The target is a GNAT family acetyltransferase from Weissella.

Target sequence: MEVFVRPADRQDAVKLMGLLFQLQDESSTFMIAQDPETIEATDEADNIDILQTTTNNIMLVSATEEGQLVGLASAAAKPGQPRVAEIGVAVLADYQGNGLAQAMISEILNWAITFSSVNQLVLTVQTINEIAIHIYEKMGFKRIAGSESEIMNSDQKLVPAFDMAWTVND

Starting nanobody, numbered sequentially rather than by an antibody scheme: EVQLVESGGGLVQAGGSLRLSCVASGIKVSKNNIAWYRQPPGNERDWVATILFLLGYYADSVKGRFTVSRDNAKNTLYLQMNSLEPEDTATYYCWDENNGIWGQGTLVTVSS

In silico complex, binder last:
Amino acid sequence: MEVFVRPADRQDAVKLMGLLFQLQDESSTFMIAQDPETIEATDEADNIDILQTTTNNIMLVSATEEGQLVGLASAAAKPGQPRVAEIGVAVLADYQGNGLAQAMISEILNWAITFSSVNQLVLTVQTINEIAIHIYEKMGFKRIAGSESEIMNSDQKLVPAFDMAWTVND
Amino acid sequence: EVQLVESGGGLVQAGGSLRLSCVASGIKVSKNNIAWYRQPPGNERDWVATILFLLGYYADSVKGRFTVSRDNAKNTLYLQMNSLEPEDTATYYCWDENNGIWGQGTLVTVSS
């Protein structure tokens, strides 16, 4: 089965809402800020369009040839620091281990260099997530000293985490 | 007329929790980039949390303790604040970036 990475567009709104709900259901490390069942698809389609008009935010999806969305990745600017974007990435459990997260983050790095106004990408990773840490280190992310914190997982528990950074032209 | 009204502030002991509300009128919270900011006494307003396409983004100082959410049916943005610290003492505001509109603010005081 072939899967490819592309920018999200407004036609993805319904499928993307379904993907987010399934990601939250599958993972204690993924948390959505809002119940997908209360969301208006047309409003979220407009939100995708707005996001894609910016120079410091991006959203990518990974999709099968049949049009199923199986992963997402985003870079979102930190207010007050418009040149710093935070990366989020998630892939459905059945599609993990196939390099999709790497592919999506690689496209975010390319976007950061080629099209964006950002000069730094930051992500937060749980300390126990050694697979993700290894992937990020391999891609050139470096742990930020002193960034140790706790984040809420989907089980409503605080778990240890830290931040990693990638600098444009590094 | 676009209006944002914050509520839910008050006095709470360190380690406590509060939930703030921001009720919007004249706009839809689902279609606007509305964020939480706070202004500590004698300081400038600092960004706290934002929802961008269903995902919450947070200032480093509140990650893991605060949760932003919204209820589109009530046209309301929420900020759940847990494990409050005296440094969280501030007036909390909603900001509508699209229209350049602030709410009136709600005061949170965290006592040690």

All structures and effects here come from comparing computed models, and none has been measured.

The first mutant is T50→W + L52→M + F53→S + L55→I, all in the nanobody's CDR2. T50 grazes target P79, L52 meets target L51, F53 lies against target L16, L20, E44, I48 and M59, and L55 touches target F30. The predicted binding outcome is a wash, so the starting design remains the parent, the design to beat. The pose shifts: W50, M52 and I55 find more to pack against, while S53 trades the ring's contacts for a hydrogen bond to target E44. Gains and losses probably cancel.

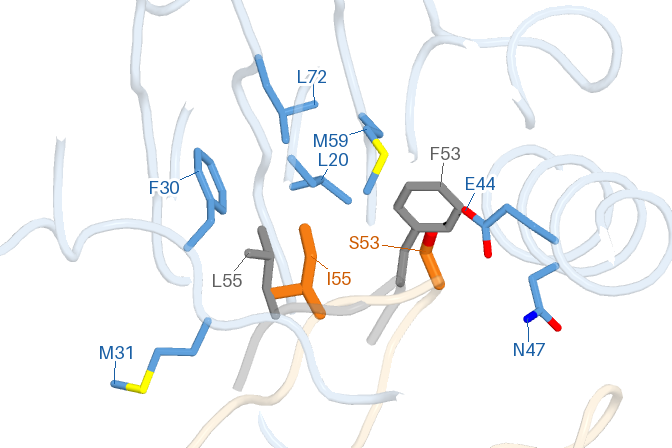
F53→S and L55→I near target L20, F30 and E44, with old side chains gray, new ones orange and target residues blue. Dashes in these pictures mark polar contacts in a single prediction; some don't hold up in repeat predictions, and the text doesn't count them.

L55→F alone enlarges the side chain resting on target F30. Judged against the parent, it confers diminished predicted binding. No reliable pose emerges, so the ring may not suit these particular neighbors.

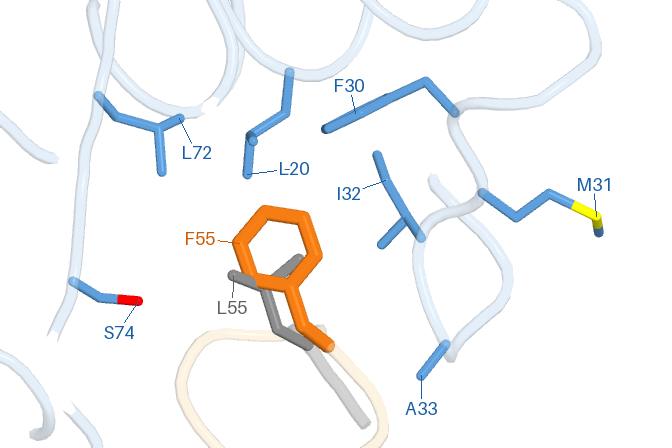
L55→F near target L20, F30 and L72.

S30→H + L52→M + L54→F + Y57→M reaches into CDR1, where S30 hydrogen-bonds to target D43 and N47. L52 and Y57 touch target L51 and A76, while L54 nestles among target M17, L20, Q34, I39 and E44, pairing backbones with target A33. Predicted binding goes down. The model cannot place this mutant confidently, and no single mutation can be blamed.

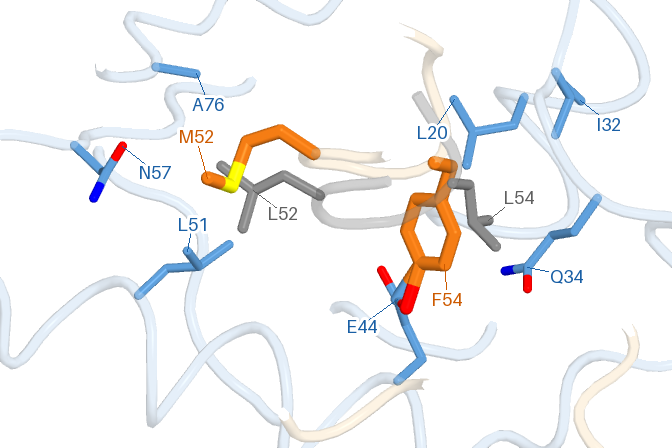
L54→F and L52→M near target L20, Q34 and L51.

I51→E + L52→I + F53→Y + L54→H rewrites a hydrophobic stretch covering target A33, L51 and L20. Binding-wise, the mutant is predicted to be impaired. Its pose is uncertain, though a charge against the methyl group of target A33 is a plausible cost.

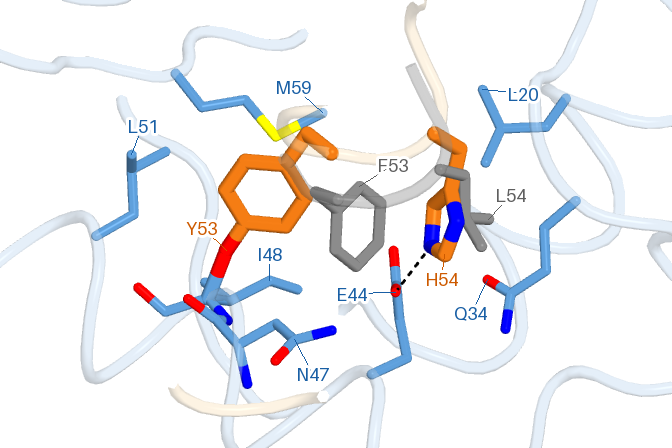
L54→H and F53→Y near target L20, E44 and M59.

S30→K + I51→T + F53→L + G56→I alters the serine bonded to target D43, the ring against target M59, and two residues beside target A33. Relative to the parent, the computed outcome is a loss. No dependable pose forms; replacing flexible glycine with a branched residue may strain the loop.

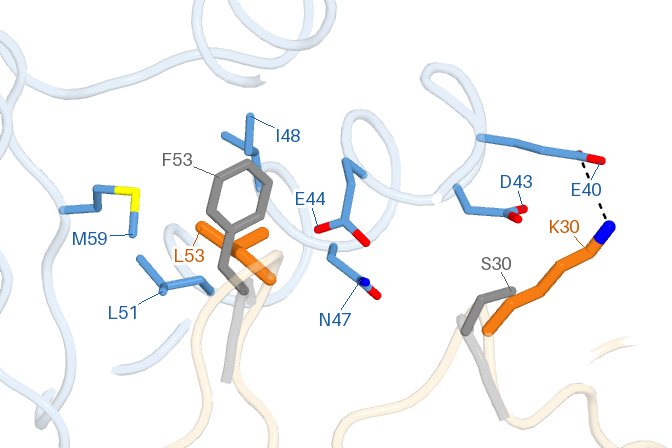
F53→L and S30→K near target D43, E44 and M59.

In K28→Y + S30→T + L54→F + G56→I, K28 starts out salt-bridged to target D43, S30 hydrogen-bonds to it, and L54 and G56 lie by target A33. The combination is expected to bind less well than the parent. Placement is again doubtful, and losing a positive charge beside an acidic helix may contribute.

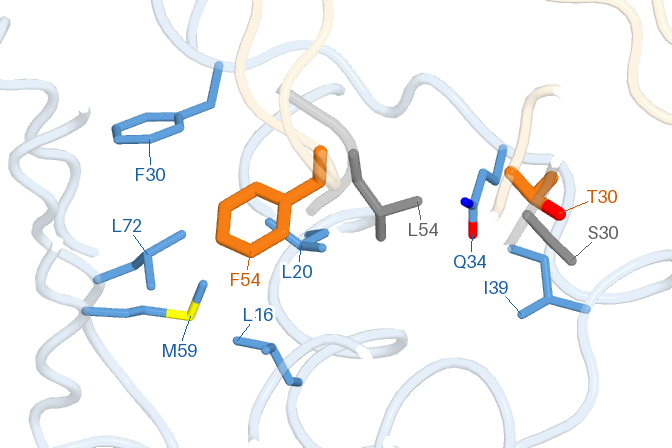
L54→F and S30→T with target L20, Q34 and I39.

K31→R + L54→Y + L55→F + Y57→Q replaces a lysine salt-bridged to target D43 and D46, the leucines on target L20 and F30, and a tyrosine on target A76. Predicted binding goes up, and this mutant becomes the parent. R31 keeps both salt bridges, Y54 adds a hydrogen bond to target E44, and Q57 bonds to the backbone of target A76. F55 now reaches target L72, G88 and A90. Since L55→F alone was a loss, its fit seems to depend on the accompanying mutations.

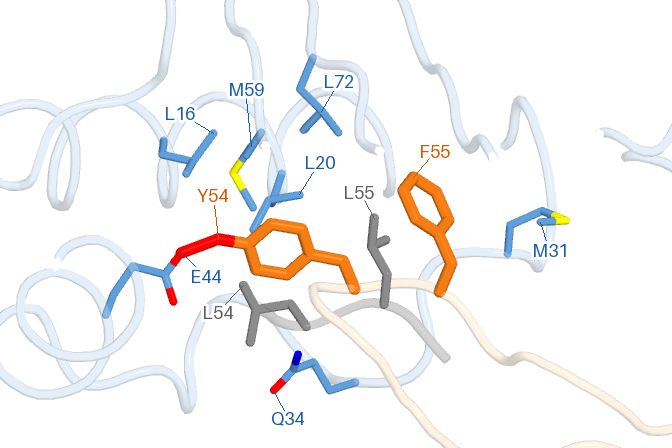
L54→Y and L55→F near target L20, E44 and L72.

K28→D + Y54→L changes the salt bridge partner of target D43 and the hydrogen-bond donor to target E44. The mutant's modelled binding is severely impaired. It has no trustworthy pose, but aspartate would likely repel target D43, and leucine's side chain cannot hydrogen-bond.

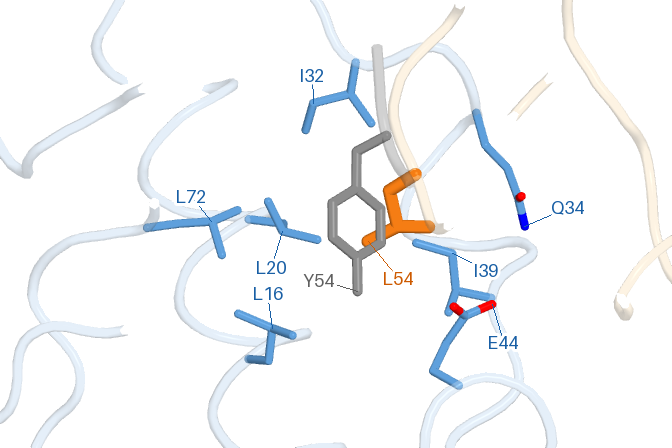
Y54→L near target L20, Q34 and E44.

S30→W + Y54→W + F55→N + G56→T touches residues engaging target D43, E44, L72 and the M31 backbone, respectively. The predicted outcome is a large loss against the parent. No convincing complex appears, perhaps because the tryptophans crowd the site while asparagine gives up hydrophobic packing.

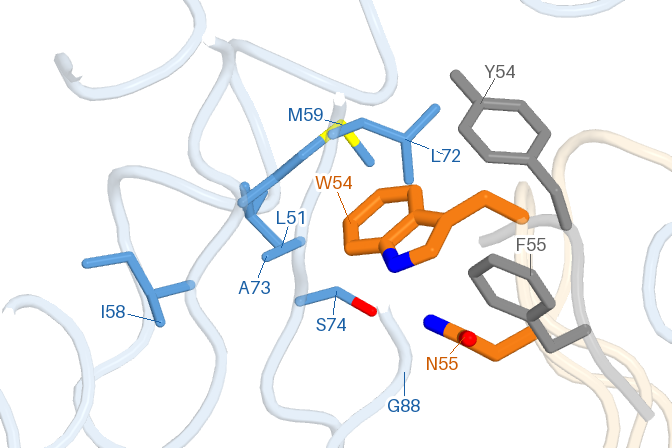
Y54→W and F55→N, laid onto the parent's pose, near target M59, L72 and G88.

E97→D shortens a CDR3 residue with no steady target contact. It confers essentially no change in predicted binding, and the parent stays. D97 makes no lasting contact either, which probably explains the indifference.

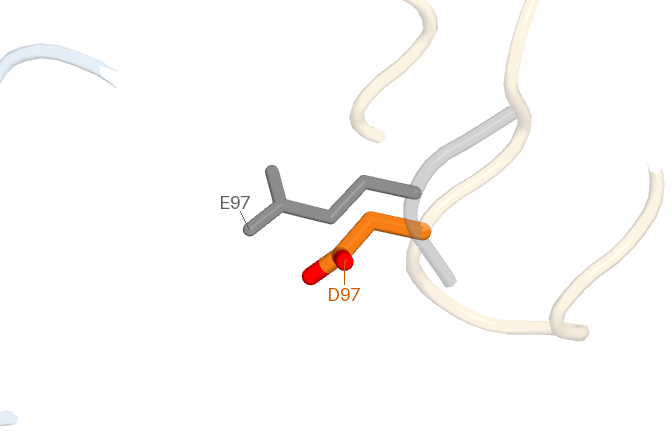
E97→D, with no target residue close enough to draw.

K28→E + R31→K + F55→L + Q57→K alters both residues salt-bridged to target D43, the ring on target L72 and the glutamine bonded to target A76. Computed binding falls sharply. The pose is unresolved, but this is another acid at position 28, again suggesting repulsion.

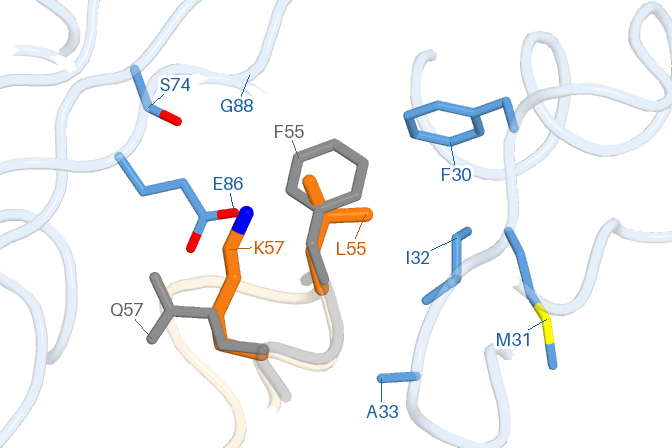
F55→L and Q57→K near target F30, S74 and E86.

T50→I changes a residue resting on target P79. The mutant is predicted to be impaired. Isoleucine touches the same proline, so the contacts do not explain the decline.

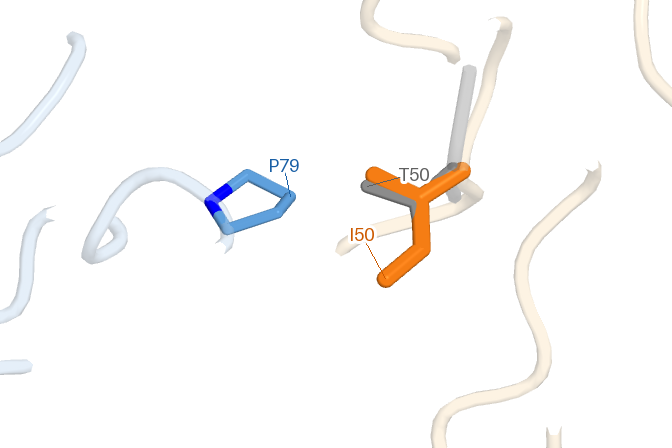
T50→I beside target P79.

I51→L + Y54→I swaps the isoleucine on target A33 and the tyrosine that meets target L20 and E44. Compared with the parent, the modelled outcome is a heavy loss. There is no firm pose, though isoleucine could not keep the hydrogen bond to target E44.

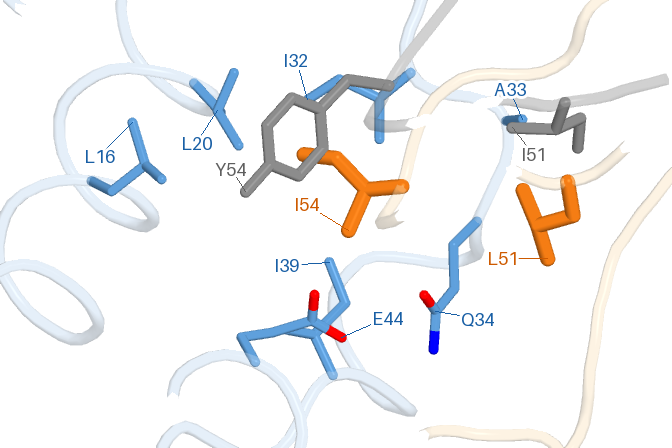
Y54→I and I51→L near target L20, A33 and E44.

In V29→I + S30→A + I34→M + F53→M, V29 and I34 have no steady contacts, S30 bonds to target D43 and N47, and F53 now lies on target L51, N57, M59, S74 and A76. Judged against the parent, the set confers improved predicted binding and is carried forward. A30 keeps only the backbone bond to target N47. M53 packs against target N47 and M59 and gains a backbone bond to target Q34, while K28 adds a salt bridge to target E40. Flexible methionine may let the loop settle, but no mutation is tested alone.

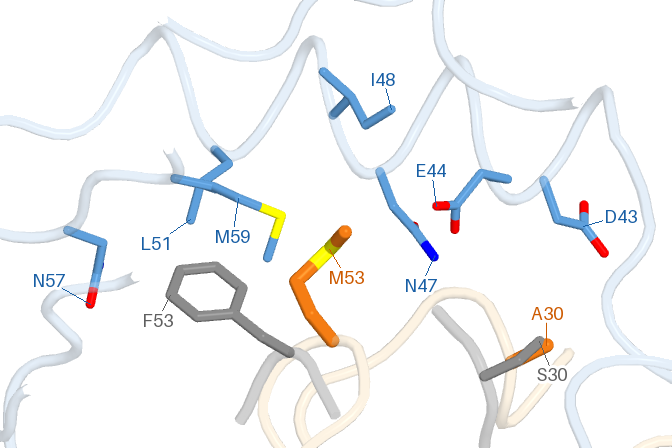
F53→M and S30→A near target D43, N47 and M59.

K28→Y + Y54→A replaces the lysine bridging target E40 and D43 and the ring among target L20, I32, I39, E44 and M59. Predicted binding drops steeply. No credible pose remains, plausibly because a charge pairing and a pocket-filling side chain vanish together.

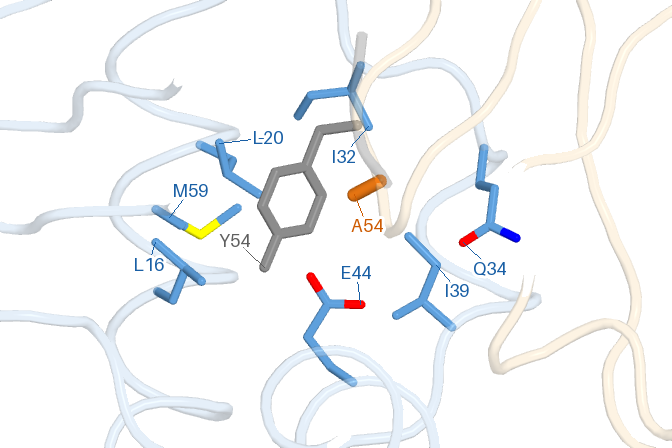
Y54→A near target L20, I39 and E44.

Y54→H changes only that ring, whose side chain hydrogen-bonds to target E44. Modelled binding is improved, making this the new parent. H54 retains that bond, the packing on target L20 and the backbone pairing with target A33, and adds a hydrogen bond to target Q34. A compact ring with two nitrogens seems to suit this partly polar pocket, so the earlier loss involving H54 probably reflected its context.

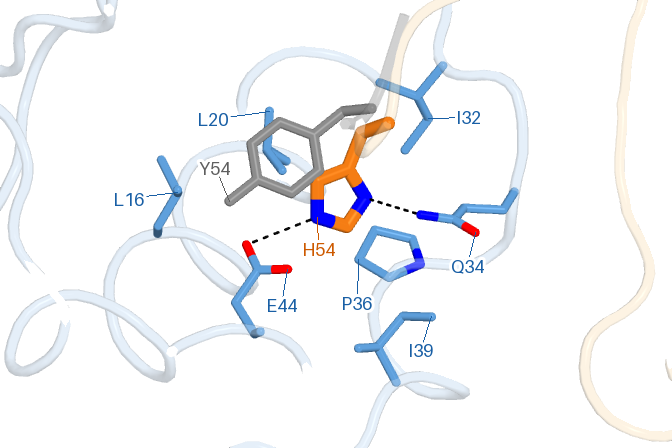
Y54→H near target L20, Q34 and E44.

T50→N + L52→I alters a light touch on target P79 and a contact with target L51. The predicted outcome is a gain over the parent, and both mutations are kept. N50 sits more firmly on the proline, I52 also reaches target A76, and Q57 picks up a hydrogen bond to target E86. Snugger packing may be responsible, with the credit undivided.

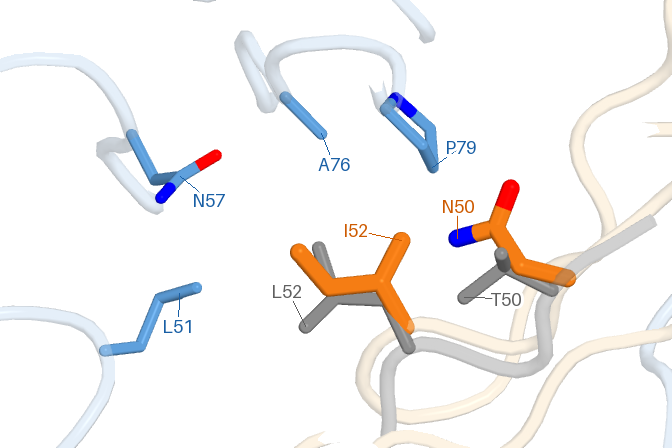
L52→I and T50→N near target L51, A76 and P79.

R31→H + N50→R replaces the arginine paired with target D43 and D46 and the asparagine on target P79. It confers diminished predicted binding relative to the parent. R50 gains a hydrogen bond to the backbone of target A77, but mostly neutral H31 forms neither salt bridge, which is likely the greater cost.

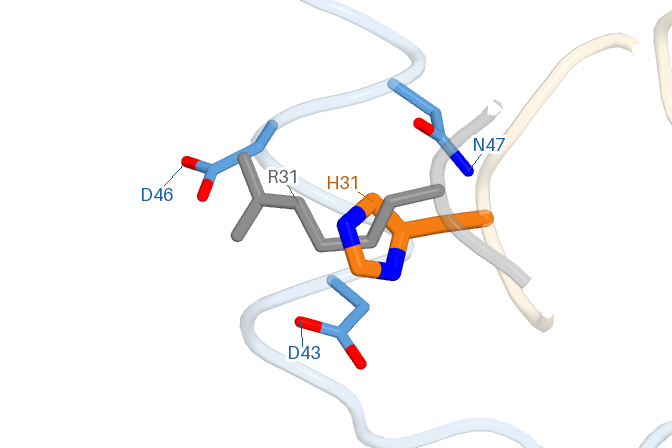
R31→H near target D43, D46 and N47.

The best design is therefore the parent produced by T50→N + L52→I. It has a confidently modelled interface and is predicted to bind far better than the start.

Final sequence: EVQLVESGGGLVQAGGSLRLSCVASGIKIARNNMAWYRQPPGNERDWVANIIMHFGQYADSVKGRFTVSRDNAKNTLYLQMNSLEPEDTATYYCWDENNGIWGQGTLVTVSS

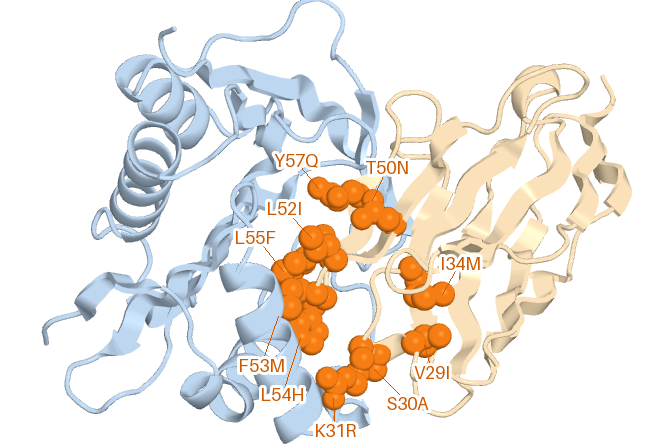
The final complex, with the target pale blue, the nanobody pale orange and side chains that differ from the start as orange spheres.

For this target, the predictions favor positive charge in CDR1, with K28 and R31 facing target E40, D43 and D46. They favor hydrophobic side chains in CDR2: I51 on target A33, I52 and M53 around target L51 and M59, and, given suitable neighbors, F55 against target F30, I32 and L72. Position 54 has the clearest evidence, preferring a ring that packs on target L20 while hydrogen-bonding to target E44 and ideally Q34, as histidine does. Polar N50 and Q57 suit the edge near target P79 and E86, and framework W47, K63, R70 and N72 add support.

The predictions disfavor isoleucine at position 50. They also argue against removing the positive charge at 28 or 31, replacing G56, or giving up the polar ring at 54, although those warnings rest on mutants with several changes at once.